A leucine at the tip of a short helix stood out on the target, a bacterial polymerase nucleotidyl transferase domain-containing protein. It belonged to a hydrophobic patch, with a cluster of acidic residues and an aromatic loop nearby. The starting design, a 93-residue minibinder, laid two helices across this surface.

Target sequence: MLSLNIDRKSLEKICKDNQVEFLGVFGSVARGEDKPESDVDLLVRFAPDSRGGLFQLVIMESDLELLLGRKVDLLTEGFLSKYFRDEVVAEAKPIYVKTE

Starting binder sequence: QPPPPPPPEEEEHPPPPPPDPEIEAIVEEELKELVEAFAKMLRKSYYPGYKLNKQQMAMIIRFFQRKYRRRRRRLIRRFRKLRRRRRRRRRRQ

Predicted complex (target, then binder):
Amino acid sequence: MLSLNIDRKSLEKICKDNQVEFLGVFGSVARGEDKPESDVDLLVRFAPDSRGGLFQLVIMESDLELLLGRKVDLLTEGFLSKYFRDEVVAEAKPIYVKTE
Amino acid sequence: QPPPPPPPEEEEHPPPPPPDPEIEAIVEEELKELVEAFAKMLRKSYYPGYKLNKQQMAMIIRFFQRKYRRRRRRLIRRFRKLRRRRRRRRRRQ
Repeated sequence: MLSLNIDRKSLEKICKDNQVEFLGVFGSVARGEDKPESDVDLLVRFAPDSRGGLFQLVIMESDLELLLGRKVDLLTEGFLSKYFRDEVVAEAKPIYVKTE
Repeated sequence: QPPPPPPPEEEEHPPPPPPDPEIEAIVEEELKELVEAFAKMLRKSYYPGYKLNKQQMAMIIRFFQRKYRRRRRRLIRRFRKLRRRRRRRRRRQ
């Protein structure tokens, strides 16, 4: 169970505007071990035809912080450490998945 | 086109314990992967029609610095746990 209060309509708009295929929560929030001051760890995967870059990540992280009212640590798969990658993939809880 | 305001600075707490040279060497090698991933994605940010100004670059640098510090802290904690488990295995052998 996630401890986040998520406005689903706003989340979907952010994800669609950024051509997101998957957004998931991992880390202490996903494990139910977070404190109110804890960062929310998010894993994002963009569509293959996305034109975004590093600045898109910066802006999207800020938008998600405003939405959630908490600090966010937004990571792509390319930023994951090999020591954490399997754990992150296994524990990630999707909060947005693009549907067909 | 004006960039968005930068997010507030986050603080690193608590200070790291004194360095363990074996752990620091492993952590520095793993942080190299993060630096290389950032550099690769930064180079792609110069795609035509997607140009960065000075303020955007400053926001990107602060973004990366937060991720670097956070990754370093987590790696140090992880390898300290692995080292303690390895010491227990040696005593049983």

All structures and binding changes described here were computed, and none was measured at the bench. Each variant was built from and compared with the template, meaning the best design so far.

## Variant 1: Ser45Ala

Ser45, on the binder's first helix, hydrogen-bonded to the backbone of that leucine, target Leu54. With Ser45Ala, predicted binding was reduced, and the starting design remained the template. Alanine rested against target Gly53 but had no hydroxyl to make the bond. Backbone NH groups in a helix's first turn lack partners within the helix, so the swap probably left one unsatisfied.

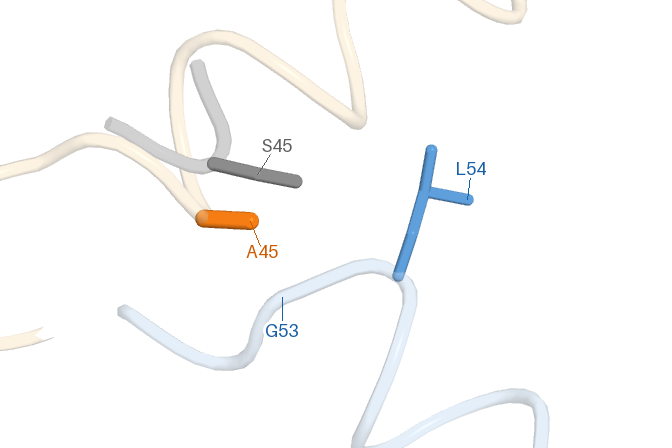
Ser45Ala beside target Gly53 and Leu54, with the old side chain gray, the new one orange and target residues blue. Only one of the repeated predictions is pictured each time, with dashes for its possible hydrogen bonds; some don't hold up in repeat predictions, and the text doesn't count them.

## Variant 2: Lys67Gly and Leu75Ile

On the binder's second helix, Lys67 formed salt bridges with target Glu61 and Asp73, bonded to the backbone of target Leu74 and touched target Leu75. The binder's own Leu75 lay against target Phe84. Together, Lys67Gly and Leu75Ile scored below the template and were discarded. Isoleucine still reached Phe84, whereas glycine held none of the lysine's contacts. Those missing contacts, along with glycine's weak helix propensity, were the likelier cause, though neither swap was tested alone.

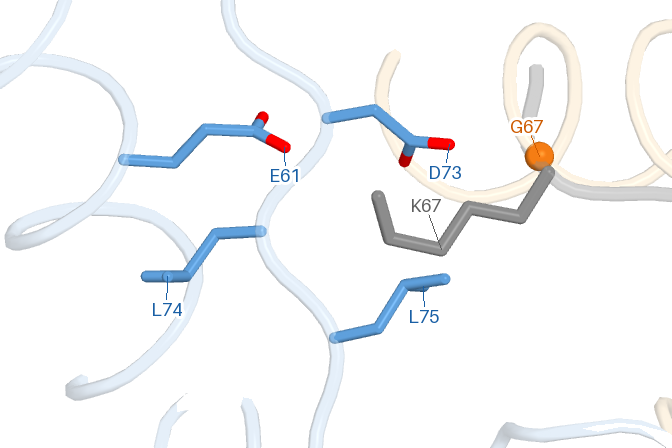
Lys67Gly with target Glu61, Asp73, Leu74 and Leu75.

## Variant 3: Tyr50Asn

Tyr50Asn replaced a binder loop residue that had no lasting contact with the target. Predicted binding was essentially unchanged, so the template stood. Asparagine found no partner either, suggesting that the ring had contributed little to the interface.

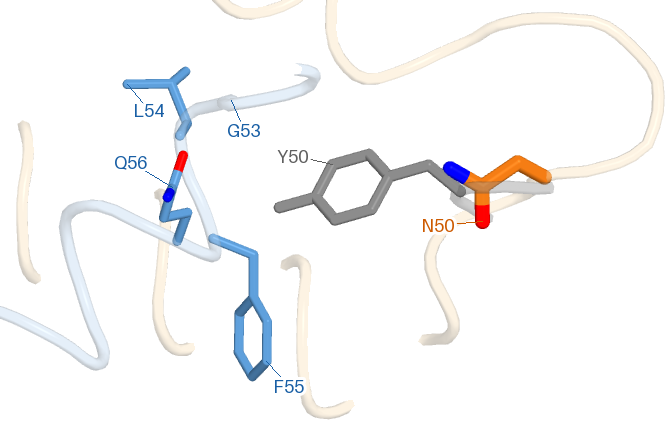
Tyr50Asn with target Gly53, Leu54, Phe55 and Gln56.

## Variant 4: Phe63Pro

Binder Phe63 spread its ring over target Leu54, Leu57, Val58 and Glu61. Phe63Pro scored about level with the template and was not adopted. Proline touched only Val58, and binder Arg66 moved its salt bridge from target Glu61 to Asp39. Less packing and a proline within a helix would normally be costly, and the contacts did not readily explain the tolerance.

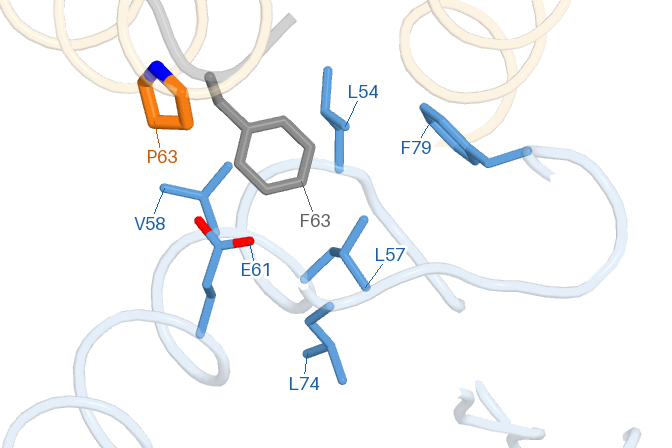
Phe63Pro among target Leu54, Leu57, Val58 and Glu61.

## Variant 5: Gln56Glu and Arg70Gln

Binder Gln56 leaned on target Phe55, while binder Arg70 formed salt bridges with target Asp39, Asp41 and Asp73. Combining Gln56Glu with Arg70Gln gave a predicted loss, and the pair was dropped. Glu56 stayed on Phe55, but Gln70 only grazed Asp39 and Asp73. Removing a positive charge from the aspartate cluster plausibly did the damage, despite a new bridge from binder Arg74 to Asp73, although Glu56 may have contributed.

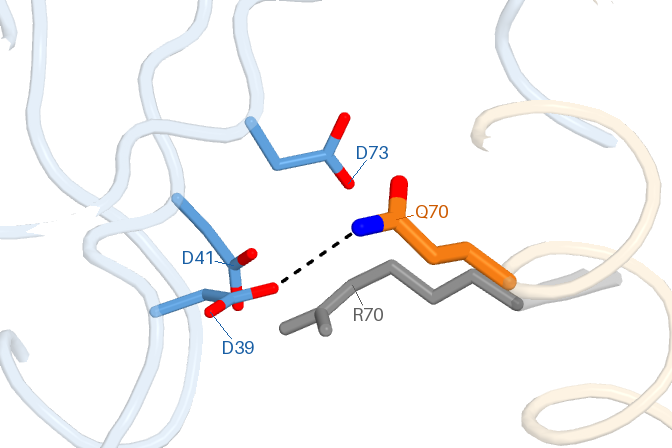
Arg70Gln facing target Asp39, Asp41 and Asp73.

## Variant 6: Glu30Gln

Binder Glu30 lay against target Lys82 and Tyr83, pairing its charge with the lysine. Glu30Gln left predicted binding about the same and was not kept. Glutamine hydrogen-bonded to target Ser81 instead, while binder Arg71 let go of target Phe79 and Ser81. The salt bridge may have been worth little, as is common for ion pairs exposed to water.

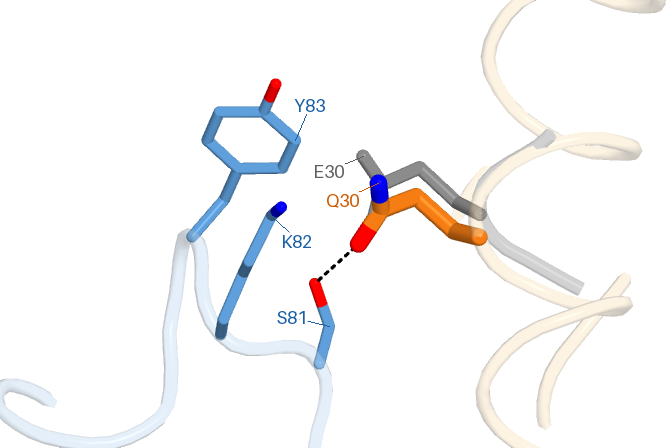
Glu30Gln beside target Ser81, Lys82 and Tyr83.

## Variant 7: Ile60Gln

Ile60Gln put a polar side chain where the binder's isoleucine had met target Leu54 and Phe55. No clear predicted change followed, and the template stayed. Glutamine kept both contacts and bonded to the Phe55 backbone, while binder Leu42 lost touch with Leu54. The added bonding perhaps balanced the poorer hydrophobic packing.

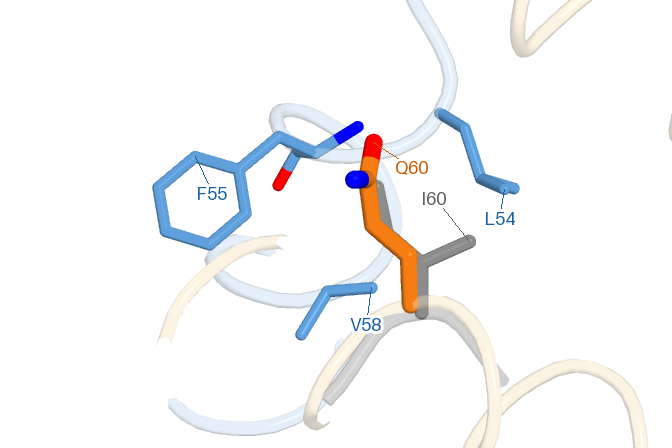
Ile60Gln with target Leu54, Phe55 and Val58.

## Variant 8: Ser45Asp

Ser45Asp replaced the binder hydroxyl that bonded to the backbone of target Leu54. Predicted binding improved, and this variant became the template. Aspartate sat against target Gly53 and hydrogen-bonded to the backbones of both Leu54 and Phe55, while binder Lys44 settled onto target Gly52 and Gly53. The carboxylate probably capped the target helix, accepting bonds from its free NH groups and complementing the partial positive charge at its amino end. That reading fitted the predicted order of aspartate above serine above alanine.

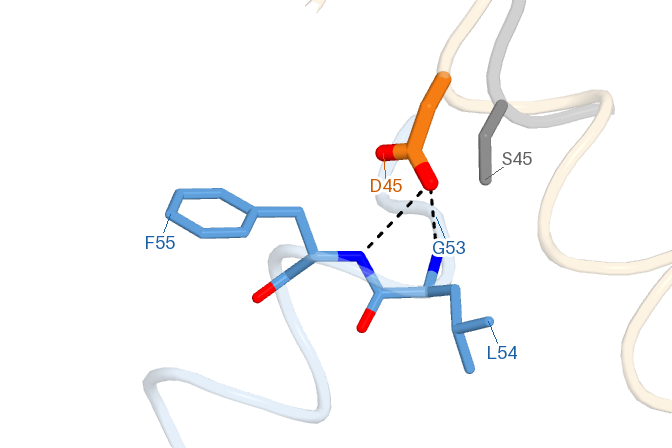
Ser45Asp beside target Gly53, Leu54 and Phe55.

## Variant 9: Arg70Tyr

In the new template, binder Arg70 still bridged target Asp39, Asp41 and Asp73. Arg70Tyr brought a predicted loss and was set aside. Tyrosine merely brushed target Asp73 and Leu75, and the salt bridges vanished. Because this swap came alone, it gave firmer grounds for inferring that the aspartates favored a positive charge here.

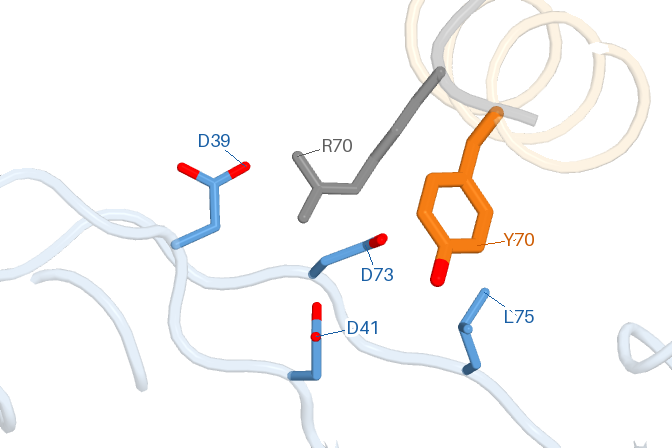
Arg70Tyr with target Asp39, Asp41, Asp73 and Leu75.

## Variant 10: Gln56Tyr and Phe63Ala

Binder Gln56 touched target Phe55, and binder Phe63 covered target Leu54, Leu57, Val58 and Glu61. The variant carrying Gln56Tyr and Phe63Ala scored below the template and went no further. Tyrosine remained on Phe55, while alanine reached only Val58. Lost packing was a tempting explanation, but proline had shed the same contacts without penalty. The tyrosine, or the combination, could equally have been responsible.

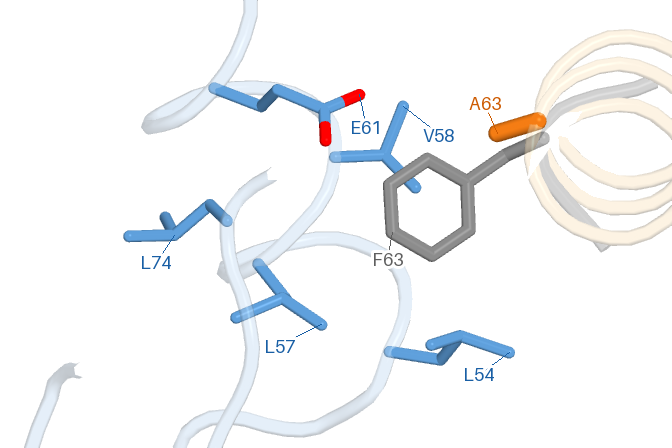
Phe63Ala among target Leu54, Leu57, Val58 and Glu61.

## Variant 11: Arg78Phe

Binder Arg78 rested on target Phe84 and formed a salt bridge with target Glu87. After Arg78Phe, predicted binding held roughly steady, so arginine was retained. The new ring contacted target Tyr83 and Phe84, and this aromatic packing may have made up for the missing ion pair.

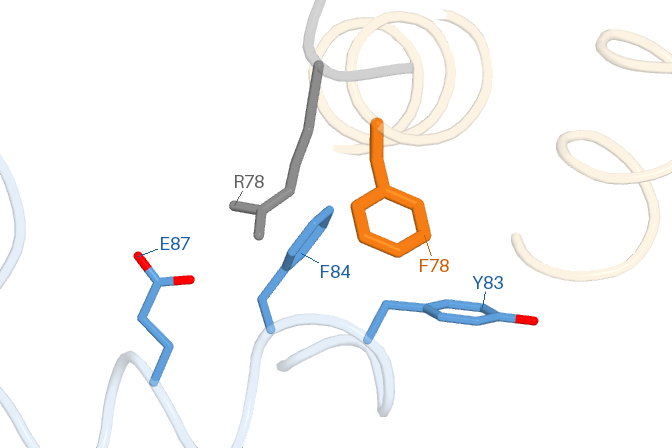
Arg78Phe beside target Tyr83, Phe84 and Glu87.

## Variant 12: Arg74Pro and Phe79Tyr

Binder Arg74 paired with target Asp41, and binder Phe79 lay against target Tyr83. Arg74Pro with Phe79Tyr reduced predicted binding, leaving the template in place. Tyrosine preserved the Tyr83 contact, but proline lost the salt bridge and scarcely reached target Phe84. Lost charge or a strained helix could have accounted for this, though the two swaps were not separated.

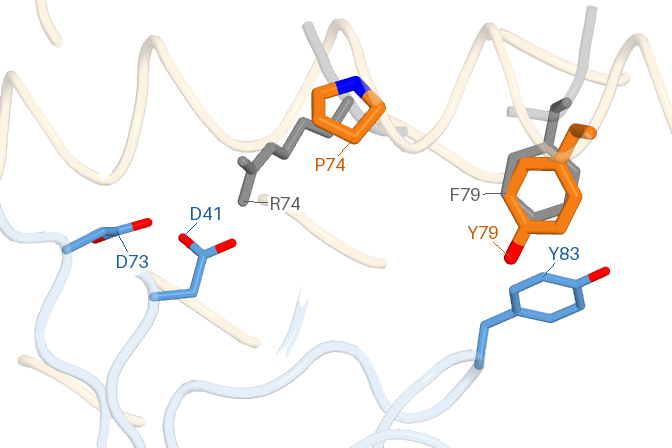
Arg74Pro and Phe79Tyr with target Asp41, Asp73 and Tyr83.

## Variant 13: Phe63Met and Arg70Lys

Phe63Met replaced the binder ring lying over target Leu54, Leu57, Val58 and Glu61, and Arg70Lys replaced the arginine at the target's aspartate cluster. The pair scored above the template and was carried forward. Methionine contacted Leu57 and Val58, while lysine kept the salt bridges to Asp39, Asp41 and Asp73. A flexible hydrophobic chain and a more compact positive group may have fitted more comfortably. Neither found a new partner, however, and the predicted gain could not be assigned to either alone.

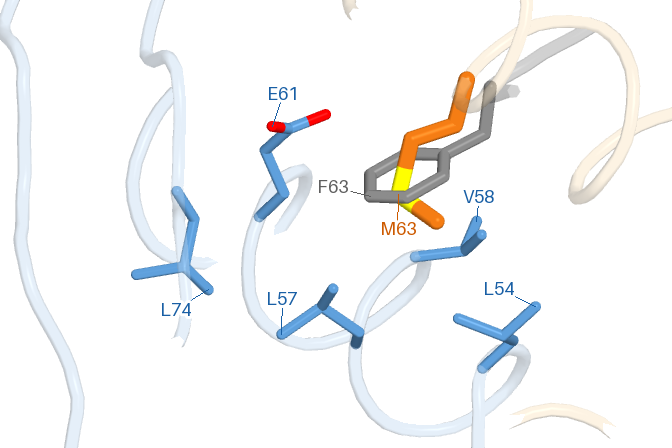
Phe63Met among target Leu54, Leu57, Val58 and Glu61.

## Variant 14: Lys44Asp and Arg74Met

In this template, binder Lys44 ran along target Arg51 and Gly52, and binder Arg74 rested on target Phe84. A predicted loss followed Lys44Asp and Arg74Met, and neither was kept. Methionine held on to Phe84, but Asp44 made no stable contact, and binder Asp45 lost its bond to the target Phe55 backbone. A second carboxylate next to Asp45 may have disturbed the helix cap.

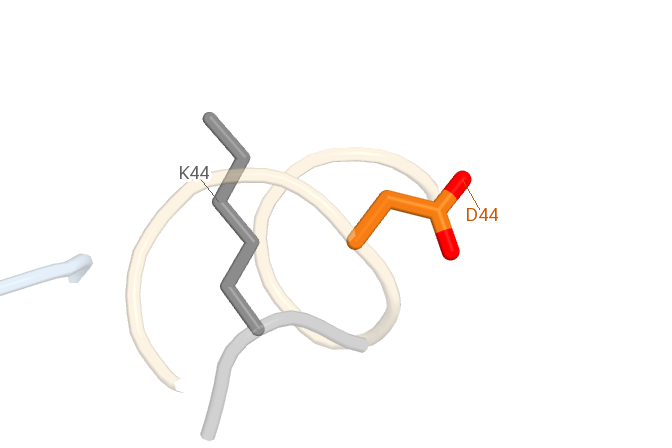
Lys44Asp, with the old binder laid onto the new pose and no target residue near enough to draw.

## Variant 15: Glu33Val and Met41Arg

Binder Glu33 only skimmed target Lys82, whereas binder Met41 nestled among target Gly53, Leu54, Leu57, Thr76 and Phe79. Glu33Val with Met41Arg scored on a par with the template, which was retained. Valine had no regular partner. Arginine gave up Thr76 and Phe79 but reached target Phe46, and it hydrogen-bonded to target Gln56 and the Gly52 and Gly53 backbones. Its long hydrocarbon stem probably stood in for methionine while its polar tip found compensating bonds.

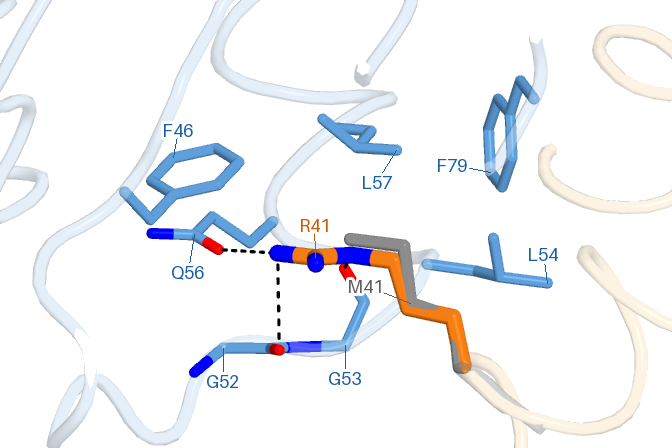
Met41Arg with target Phe46, Gly52, Gly53, Leu54, Gln56, Leu57 and Phe79.

## Variant 16: Ile26Ala and Arg74Met

Binder Ile26 touched target Tyr83, and binder Arg74 touched target Phe84. Predicted binding was effectively unchanged by Ile26Ala and Arg74Met, so the template stood. Alanine fell short of Tyr83, methionine stayed on Phe84, and binder Glu30 gained a salt bridge with target Lys82. Since Arg74Met was tolerated here, Lys44Asp became the likelier source of the loss in variant 14.

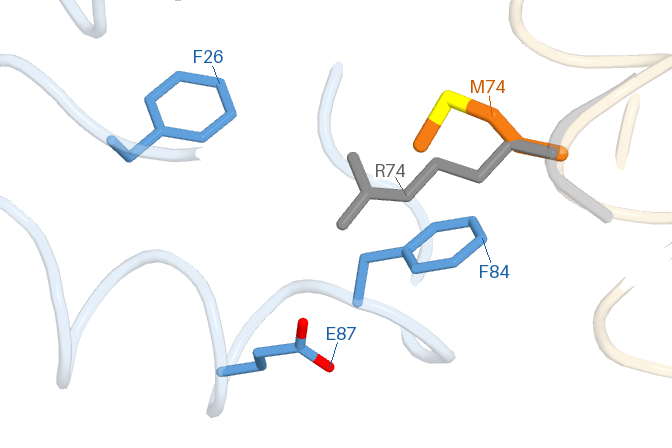
Arg74Met with target Phe26, Phe84 and Glu87.

## Variant 17: Glu30Gln and Leu34Arg

Binder Glu30 hydrogen-bonded to target Ser81 and touched Tyr83, while binder Leu34 lay on target Phe79. With Glu30Gln and Leu34Arg, the variant scored below the template and was dropped. Both new residues kept those contacts and added backbone bonds, Gln30 to target Lys82 and Arg34 to target Leu80. However, target Phe79 lost its contacts with binder Met41 and Arg71, and Tyr83 parted from binder Ile26. Glu30Gln alone had been neutral on an earlier template, so the arginine more likely unsettled this region.

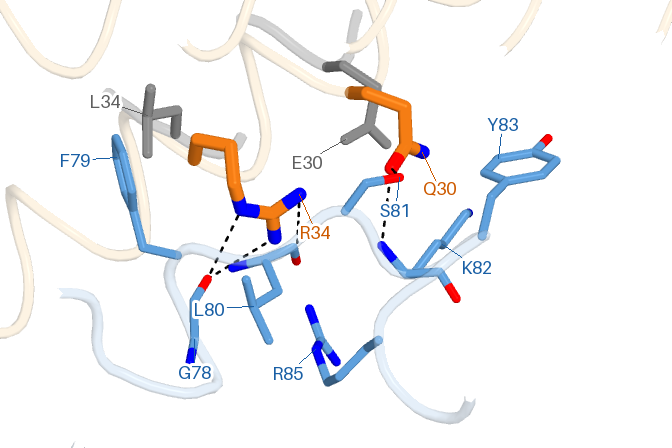
Glu30Gln and Leu34Arg along target Phe79, Leu80, Ser81, Lys82 and Tyr83.

## Variant 18: Pro3Lys

Pro3 sat in the binder's amino-terminal loop, without a persistent target contact. Pro3Lys made no appreciable difference to predicted binding and was not adopted. Lysine also stayed unengaged, presumably too far from the interface to matter.

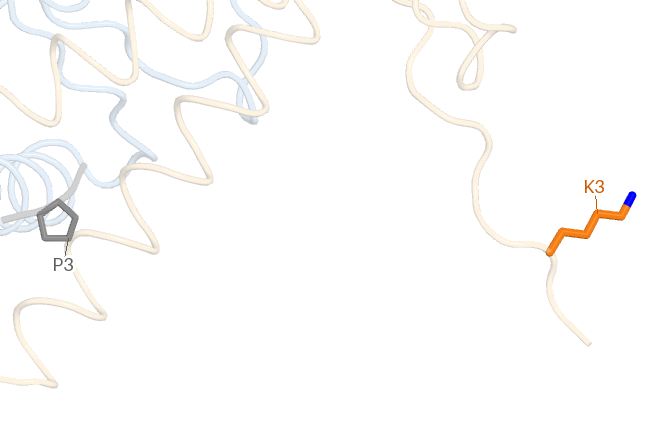
Pro3Lys, with the old binder overlaid on the new pose and no target residue close enough to show.

## The best design and what the predictions favored

Variant 13, carrying Ser45Asp, Phe63Met and Arg70Lys, was the best overall. It scored far above the starting design, and its interface was predicted with confidence.

Final binder sequence: QPPPPPPPEEEEHPPPPPPDPEIEAIVEEELKELVEAFAKMLRKDYYPGYKLNKQQMAMIIRMFQRKYRKRRRRLIRRFRKLRRRRRRRRRRQ

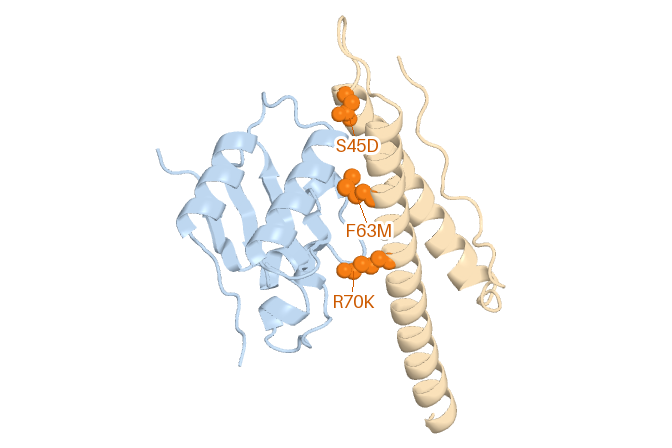
The final complex, with the target pale blue, the binder pale orange and the side chains changed by Ser45Asp, Phe63Met and Arg70Lys as orange spheres.

The predictions favored a hydrogen-bond acceptor at binder position 45, with aspartate the best tried, facing the backbone of target Leu54 and Phe55. Around it, binder Phe38, Met41, Leu42, Met59, Ile60 and Met63 covered the target's hydrophobic helix. Polar side chains that kept much of this packing were tolerated at 41 and 60, and position 63 did not require a ring.

Opposite target Asp39, Asp41, Glu61 and Asp73, the models preferred positive side chains, supplied by binder Arg66, Lys67 and Lys70, with the clearest evidence at 70. Target Phe79 was covered by nonpolar binder residues including Leu34, while the contacts with target Tyr83 and Phe84 accepted more variety.

The predictions argued most directly against removing the acceptor at binder position 45 or the charge at 70. Less certainly, because the swaps came in pairs, they also disfavored glycine at 67, proline at 74, aspartate at 44, arginine at 34, and tyrosine at 56 combined with alanine at 63.